The target is PsbP, a protein of the photosystem II oxygen evolving complex from Cyanobacteriota.

Target sequence: MAESRGVEWYREWYWRSVPALVAGLVALGLTGCNTLGLSRSPESDEEMGNQYVNSGFRGDSLVSRVKPVRVGLPNGWQAAPEGNLHPSADLEAYNPDQDLFLVVLGESRAAVGPGNLEEQASNYLQILKSGFSGGTANQSRTGVNQVDSFPAVQYEVRGEVAQRPVAYLHTTVEMGEEYYQVVVWTPDDLRMANADAMRSIVQEFSAAQQ

Starting antibody Fv, with heavy and light each numbered sequentially: VH: DVQLQESGPSLVKPSQTLSLTCSVTGDSITSGTWSWIRKFPGNRLEYMGYVDYEGDIYYNPSLKSRISITRDTSKNQYYLDLNSVTTEDTATYYCANLTRGYWGQGTLVTVSA VL: DIVLTQSPATLSVTPGNSVSLSCRASQSVEIDLHWYQQKSHESPRLLIKYAALPMSGIPSRFRGRGRGTRFRLSINSVETEDFGMYFCQQGFSLPYTFGGGTKLEIK

Structure prediction before any mutation:
């Protein structure tokens, strides 16, 4: 299909050059570059701009098409309709009424290279912070050390993206031979109101049944 | 469930101050950004200003000498004062949290001798 | 101030047909462009935030797209409940501004 339908035309041009999508996702990337583009192409001819989805529903959850992971979607959360949140996300969801956003990015341990969970979490945070304007970020480690019984490192991070204050809850999860970034964010002025929801959605992330 | 409700007089004389209250239930005004917007006859919408979660204020420069926005966190209310009104200030006034998509029902204020 | 120009001013459509509404910004607003519906005697209803992200409960026939200076709201197979005014709003630069609106009416 050389000529796009309206949906596919829309997607092809829509997100490839917007640096500060949905107030927070500028430099959230992968340590290894080989997984960046292909995780978002499960059904390549079905993509009207914002209709691309890296995952599908199974019951009350969003399940990745290429990685063995899922996230449960509590009331108010829904799948991002077009892959708008991150081009390499394995899972994307948002809660529009609370202005909350979630991406999950998976990366093999082989692609990352040597290091442990603590070092990899630090690497991912440096990538996140490299996208902040103004150069200053506040970060604070939480007491969370597991998600779905897998080892995890979690940070609260506050910074500015394109001069908009944003609050992140960034969780690195070591799951078998993969690292996953489970990233939740919201405008900073909603940080306190949304704190419990942000913590809860991270714990909805889990290994998917085969 | 979050609700915003505007209250105040529906008729104000020229040169007087238009004063409105927004009462917020279901959410705290110490979270988010809380705005005033007005809609003129003919469907033109104008952003007037905000008070945010820290109490910081923004006024549209077109109104800056006449507008005041304040809040009372103990009542969970915020307020609009627009001084020295003219008939050109006749509009429906809304309180809103634009990010969350919350809008009050709006209150028509007519400025007339 | 960033000027948002909506076109057309009025769209007359038979239910079941599809329409597309345009919003152009005088300078880039990135994706900080939001769509509202307003019916007679009602407050504005936020439909789409950040150009393309629907609010809860918005029917899938509503789709937003665009970035920078050019945005569109599509309504696939218009239903009778869709008639009313549609506004775009930019949240990129203060003061925030609204478009002049497009009236969607029954043909």
């Amino acid at each position: 299909m050389a000529e796009s339908r309206g949906v596919e035309w829309y997607r092809e041009w829509y997100w490839r050059s917007v640096p500060a999508l949905v107030a927070g996702l500028v430099a959230l990337g992968l340590t290894g570059c080989n997984t960046l583009g292909l995780s978002r192409s499960p059904e390549s001819d079905e993509e009207m701009g914002n209709q691309y989805v890296n995952s599908g529903f199974r019951g009350d959850s969003l399940v990745s098409r290429v990685k063995p992971v899922r996230v449960g979607l509590p009331n108010g959360w829904q799948a991002a309709p077009e892959g708008n949140l991150h081009p390499s996300a394995d899972l994307e969801a948002y809660n529009p009424d609370q202005d909350l956003f979630l991406v999950v990015l998976g990366e093999s341990r082989a692609a990352v290279g040597p290091g442990n969970l603590e070092e990899q979490a630090s690497n991912y945070l440096q990538i996140l912070k490299s996208g902040f304007s103004g150069g200053t970020a506040n970060q604070s480690r939480t007491g969370v050390n597991q998600v779905d019984s897998f080892p995890a490192v979690q940070y609260e991070v506050r910074g500015e993206v394109a001069q908009r204050p944003v609050a992140y809850l960034h969780t690195t999860v070591e799951m078998g031979e993969e690292y996953y970034q489970v990233v939740v964010w919201t405008p900073d002025d909603l940080r306190m109101a949304n704190a419990d929801a942000m913590r809860s959605i991270v714990q909805e992330f889990s290994a998917a049944q085969q | 469930d979050v609700q915003l409700q505007e209250s105040g007089p529906s008729l104000v004389k020229p040169s007087q101050t238009l004063s409105l209250t927004c009462s917020v239930t279901g959410d705290s005004i110490t979270s988010g950004t809380w705005s005033w917007i007005r809609k003129f006859p003919g469907n033109r919408l104008e952003y007037m200003g905000y008070v945010d979660y820290e109490g910081d204020i923004y006024y549209n420069p077109s109104l800056k000498s006449r507008i005041s926005i304040t809040r009372d966190t103990s009542k969970n209310q915020y307020y609009l004062d627009l001084n020295s009104v003219t008939t050109e200030d006749t509009a429906t006034y809304y309180c809103a949290n634009l990010t969350r998509g919350y809008w009050g029902q709006g209150t028509l204020v007519t400025v007339s001798a | 101030d960033i000027v948002l120009t909506q076109s057309p001013a009025t769209l007359s459509v038979t239910p079941g047909n599809s329409v597309s509404l345009s919003c152009r910004a005088s300078q880039s607003v990135e994706i900080d462009l939001h769509w509202y519906q307003q019916k007679s005697h009602e407050s504005p209803r936020l439909l789409i935030k950040y150009a393309a992200l629907p609010m809860s409960g918005i029917p899938s026939r509503f789709r937003g797209r665009g970035r920078g200076t050019r945005f569109r709201l599509s309504i696939n197979s218009v239903e009778t409940e869709d008639f009313g005014m549609y506004f775009c709003q930019q949240g990129f630069s203060l003061p925030y501004t609204f478009g002049g609106g497009t009236k969607l009416e029954i043909k």

All structures here are predicted, and the binding outcomes are computed from them rather than measured.

## Heavy T99R/light E30D

This mutant is predicted to bind more strongly than the starting sequence. In CDR-H3, heavy T99 only packs against target D99, whereas arginine also reaches P187 and L190 and forms salt bridges with D99 and D189. In CDR-L1, the shorter light D30 loses the salt bridge to target R164. The pose shifts, pairing light R65 with target D45. A positive charge between acidic residues plausibly helps, though neither mutation is tested alone. Both enter the parent sequence.

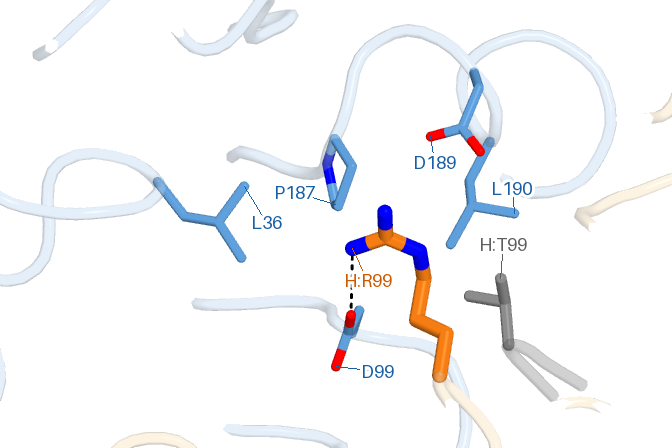
Heavy T99R near target D99, P187, D189 and L190, with the old side chain gray, the new one orange and target residues blue. Dashes in these pictures mark polar contacts in a single prediction; only those that persist from model to model count as bonds in the text.

## Light I31F

Consider light I31F, which is expected to leave binding about the same. This CDR-L1 isoleucine only grazes target S41, while phenylalanine, in a shifted pose, rests against target Y14 and W15. The aromatic contacts bring no apparent benefit, and the parent sequence keeps isoleucine.

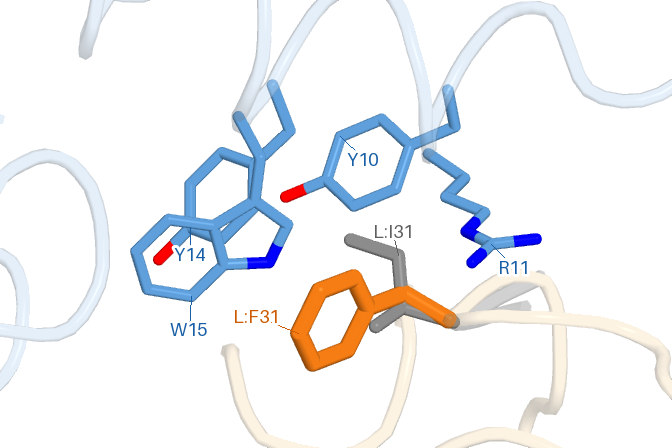
Light I31F near target Y14 and W15, with the old binder laid onto the new pose.

## Light K49D/L53A

Following light K49D/L53A, predicted binding is far weaker. In the parent sequence, framework light K49 forms a salt bridge with target D99 and a hydrogen bond to the P96 backbone, while light L53 in CDR-L2 lies against target Y94. The mutant has no reliable pose. Aspartate would probably repel D99, and alanine offers Y94 little surface. The pair is dropped.

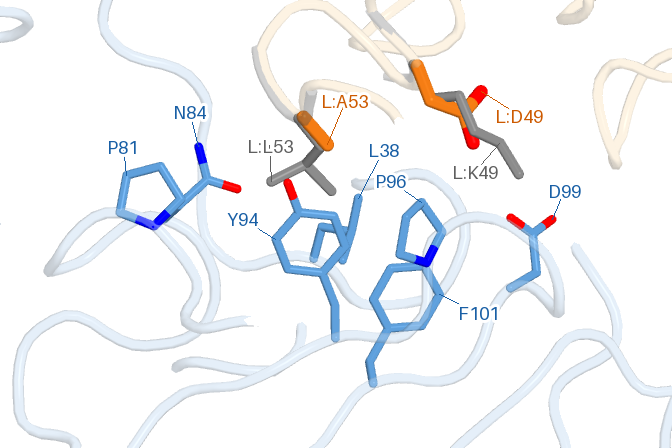
Light K49D/L53A laid onto the parent pose, near target Y94, P96 and D99.

## Heavy G32Q/light F92E

Heavy G32Q/light F92E is predicted to make the binder less potent than the parent sequence. Heavy G32 in CDR-H1 brushes target D189 and L190, but glutamine finds no lasting partner. Light F92 in CDR-L3 hydrogen-bonds to target R164 through its backbone, while glutamate only skims R164 despite its complementary charge. The pose moves, bringing heavy R100 against target D97. Either mutation could be responsible, and neither is kept.

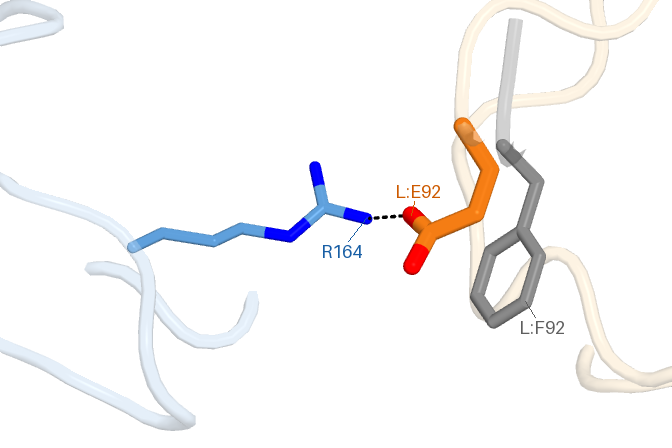
Light F92E beside target R164.

## Light D32Y/S93D

With light D32Y/S93D in place, predicted binding falls. Light D32 in CDR-L1 forms a salt bridge with target R164, which light S93 in CDR-L3 scarcely reaches. No dependable pose emerges for the mutant. Tyrosine removes the charge at light 32, and an acid at light 93 seemingly cannot compensate. The parent sequence stands.

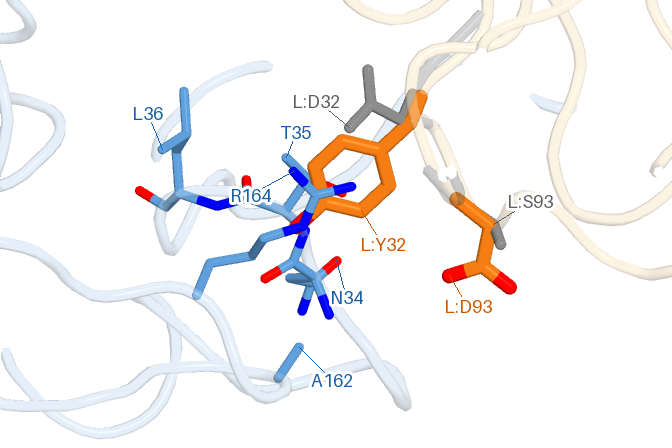
Light D32Y/S93D laid onto the parent pose, near target L36, A162 and R164.

## Light L53M

Once light L53M is introduced, the Fv becomes a tighter binder in the prediction. Leucine packs against target Y94, and methionine adds L85, probably because its longer, flexible chain fits between them. As the pose adjusts, light K49, S56 and R67 gain contacts with target P96, D97 and N84, respectively. Light P54, R63 and R65 lose theirs with target Y94, M48 and D45. Methionine joins the parent sequence.

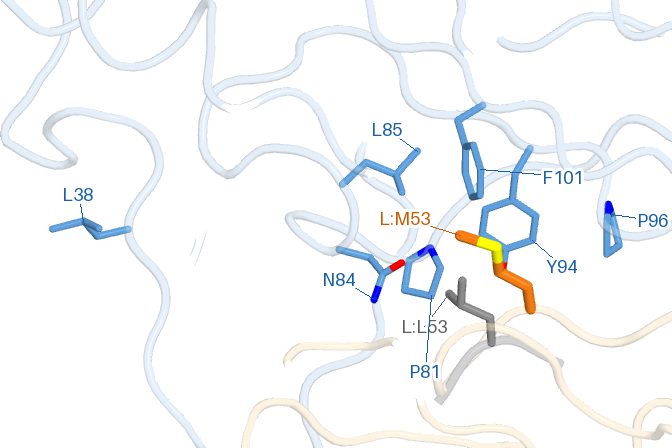
Light L53M near target P81, L85, Y94 and F101.

## Light D30Q/K49F

The light D30Q/K49F mutant is expected to show much weaker binding than the parent sequence. Light D30 has no stable target contact, whereas light K49 holds target D99 and P96. The mutant cannot be placed with confidence. Losing lysine is the likelier cause, since phenylalanine supplies neither its charge nor its hydrogen bond. Both mutations are discarded.

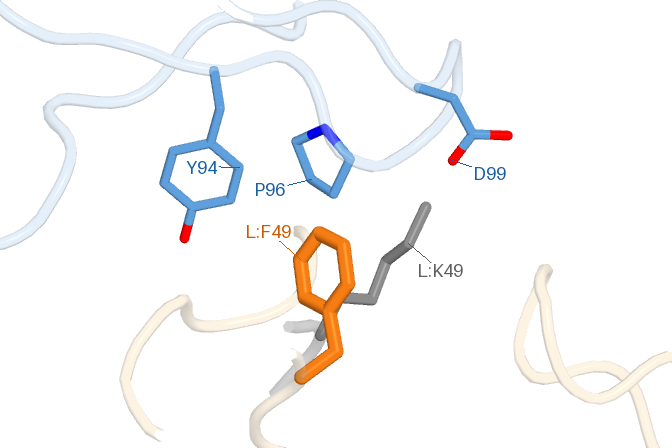
Light K49F near target Y94, P96 and D99.

## Heavy Y53W/R100K

Consider heavy Y53W/R100K, which worsens modelled binding. Tryptophan in CDR-H2 still lies against target D189 but lacks tyrosine's hydrogen bond to D188. In CDR-H3, heavy R100 hydrogen-bonds to the target D97 backbone, while lysine makes only glancing contact. The shifted pose brings light Y50 onto target A23 but breaks the hydrogen bonds from heavy G32 and T33 to D189, which may explain the decline. Neither mutation is retained.

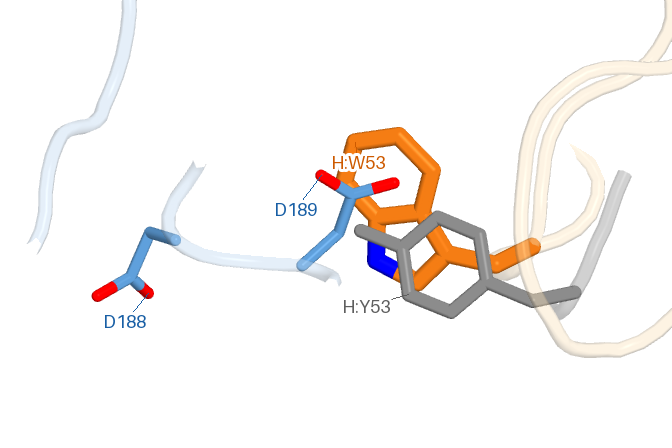
Heavy Y53W beside target D188 and D189.

## Light M53F

Following light M53F, the Fv is predicted to bind more weakly. Phenylalanine keeps target L85 and Y94 and adds P81, yet the pose shifts and heavy G32, T33 and Y53 lose hydrogen bonds to target D189 and D188. The rigid ring may gain local packing at the heavy chain's expense. Methionine stays.

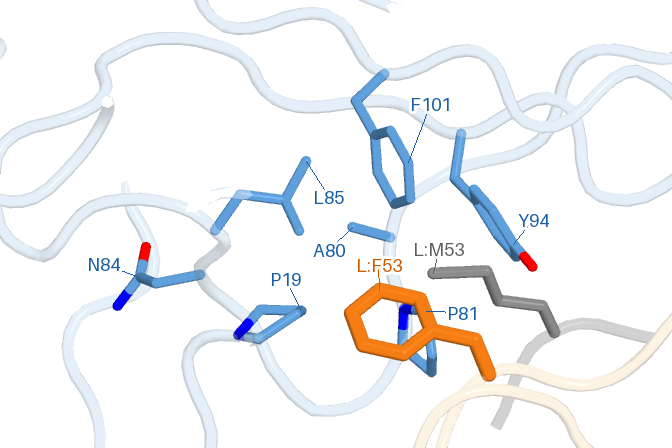
Light M53F near target P81, L85 and Y94.

## Heavy G32Y

Heavy G32Y may render the binder less potent, according to the prediction. In the current parent sequence, glycine makes a backbone-to-backbone hydrogen bond with target D189. Tyrosine trades this for packing on L190 in an altered pose. Together with the earlier glutamine mutant, this suggests that a large side chain hinders close backbone approach. Glycine is retained.

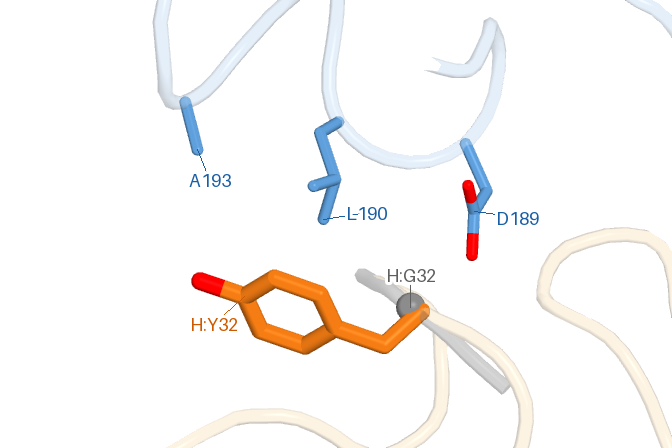
Heavy G32Y near target D189, L190 and A193.

## Light D32W

With light D32W in place, computed binding falls sharply. Tryptophan lies against target R164 but cannot replace aspartate's salt bridge. The pose changes, and heavy T33, light K49 and light R67 lose contacts with target D189, P96 and N84, respectively. The charge pair seems to steady the wider interface, so aspartate stays.

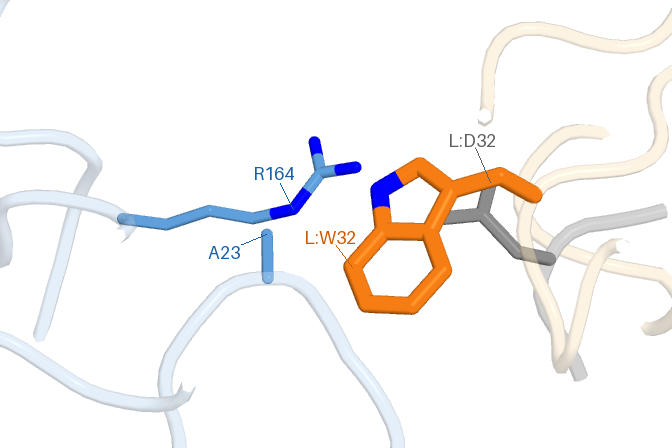
Light D32W near target A23 and R164.

## Light K49Y/M53Y

Once light K49Y/M53Y is introduced, the Fv is expected to be a far weaker binder. In the parent sequence, light K49 engages target P96 and D99, and light M53 contacts L85 and Y94. No trustworthy pose is found for the mutant. It combines two plausible liabilities, loss of the positive charge and a ring at light 53, and is set aside.

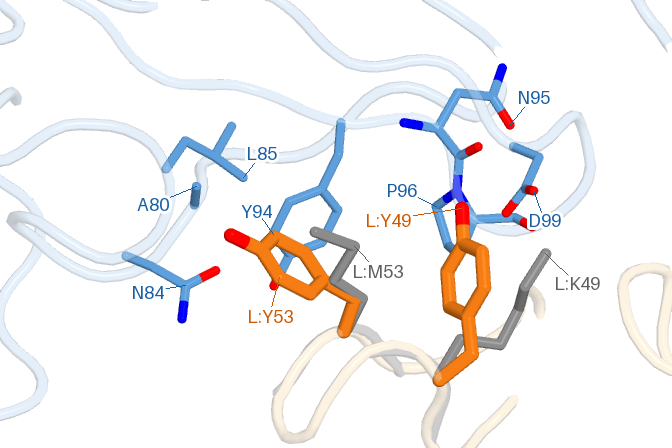
Light K49Y/M53Y laid onto the parent pose, near target L85, Y94, P96 and D99.

## Heavy R100L

The heavy R100L mutant is predicted to show stronger binding than the parent sequence. Arginine's hydrogen bond to the target D97 backbone gives way to leucine packing against Q98 and L190. Light P54 regains its backbone hydrogen bond to target Y94, while heavy R99 loses its salt bridge to target D99. Despite the nearby acids, this spot appears to prefer nonpolar packing. Leucine is carried forward.

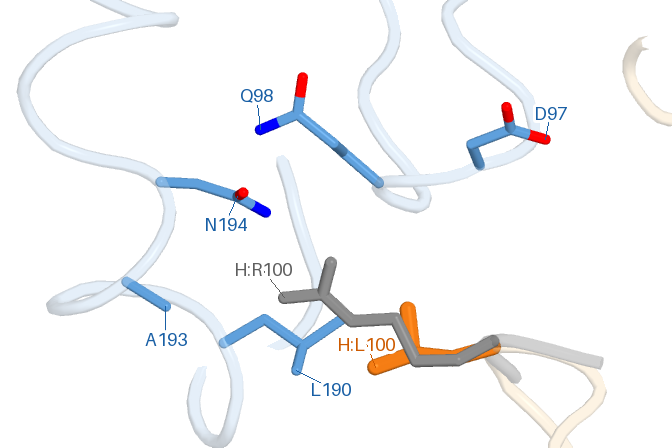
Heavy R100L near target D97, Q98 and L190.

## Heavy Y53H

Consider heavy Y53H, which leaves predicted binding roughly unchanged. Histidine keeps the packing on target D189 but loses both the packing and the hydrogen bond at D188. Those D188 contacts therefore look dispensable. The parent sequence keeps tyrosine.

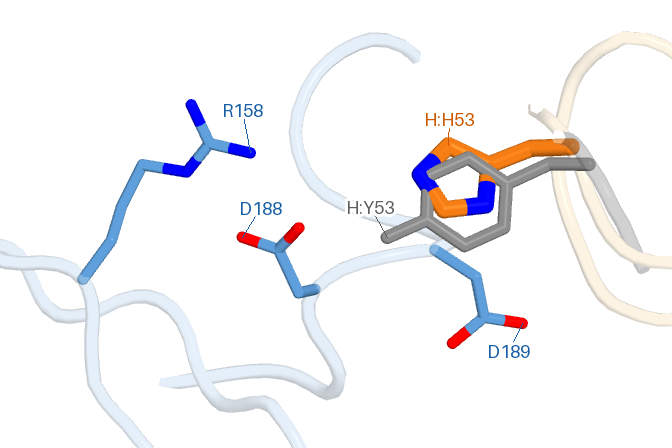
Heavy Y53H near target D188 and D189.

## What the predictions favor

The best design carries heavy T99R/R100L and light E30D/L53M. It has a confidently modelled interface and is predicted to bind far better than the start.

Final sequence: VH: DVQLQESGPSLVKPSQTLSLTCSVTGDSITSGTWSWIRKFPGNRLEYMGYVDYEGDIYYNPSLKSRISITRDTSKNQYYLDLNSVTTEDTATYYCANLRLGYWGQGTLVTVSA VL: DIVLTQSPATLSVTPGNSVSLSCRASQSVDIDLHWYQQKSHESPRLLIKYAAMPMSGIPSRFRGRGRGTRFRLSINSVETEDFGMYFCQQGFSLPYTFGGGTKLEIK

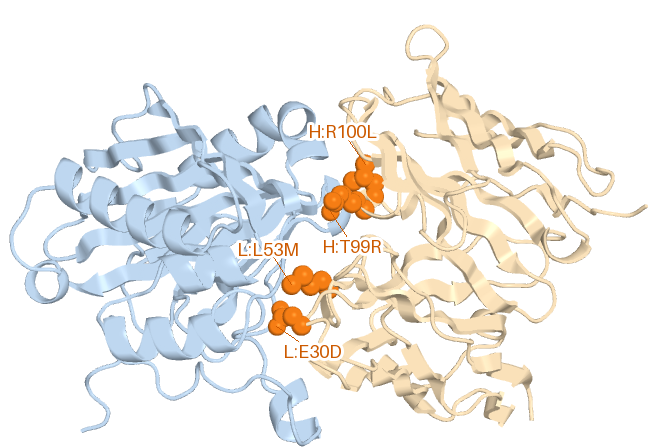
The final complex, with the target pale blue, the binder pale orange and side chains that differ from the start as orange spheres.

The predictions favor complementary charges at specific sites: aspartate at light 32 for target R164, lysine at light 49 for target D99 and the P96 backbone, and probably arginine at heavy 99 for target D189. Glycine at heavy 32 and threonine at heavy 33 supply further hydrogen bonds to D189.

Nonpolar, nonaromatic side chains suit two other sites: methionine at light 53 against target L85 and Y94, and leucine at heavy 100 against target Q98 and L190. Light 31 tolerates phenylalanine, and heavy 53 tolerates histidine.

Avoid large side chains at heavy 32, rings at light 32 or 53, and replacing light K49, although that lysine is only ever changed alongside another residue. Extra local packing is not favored when it costs the bonds to target D189 or R164.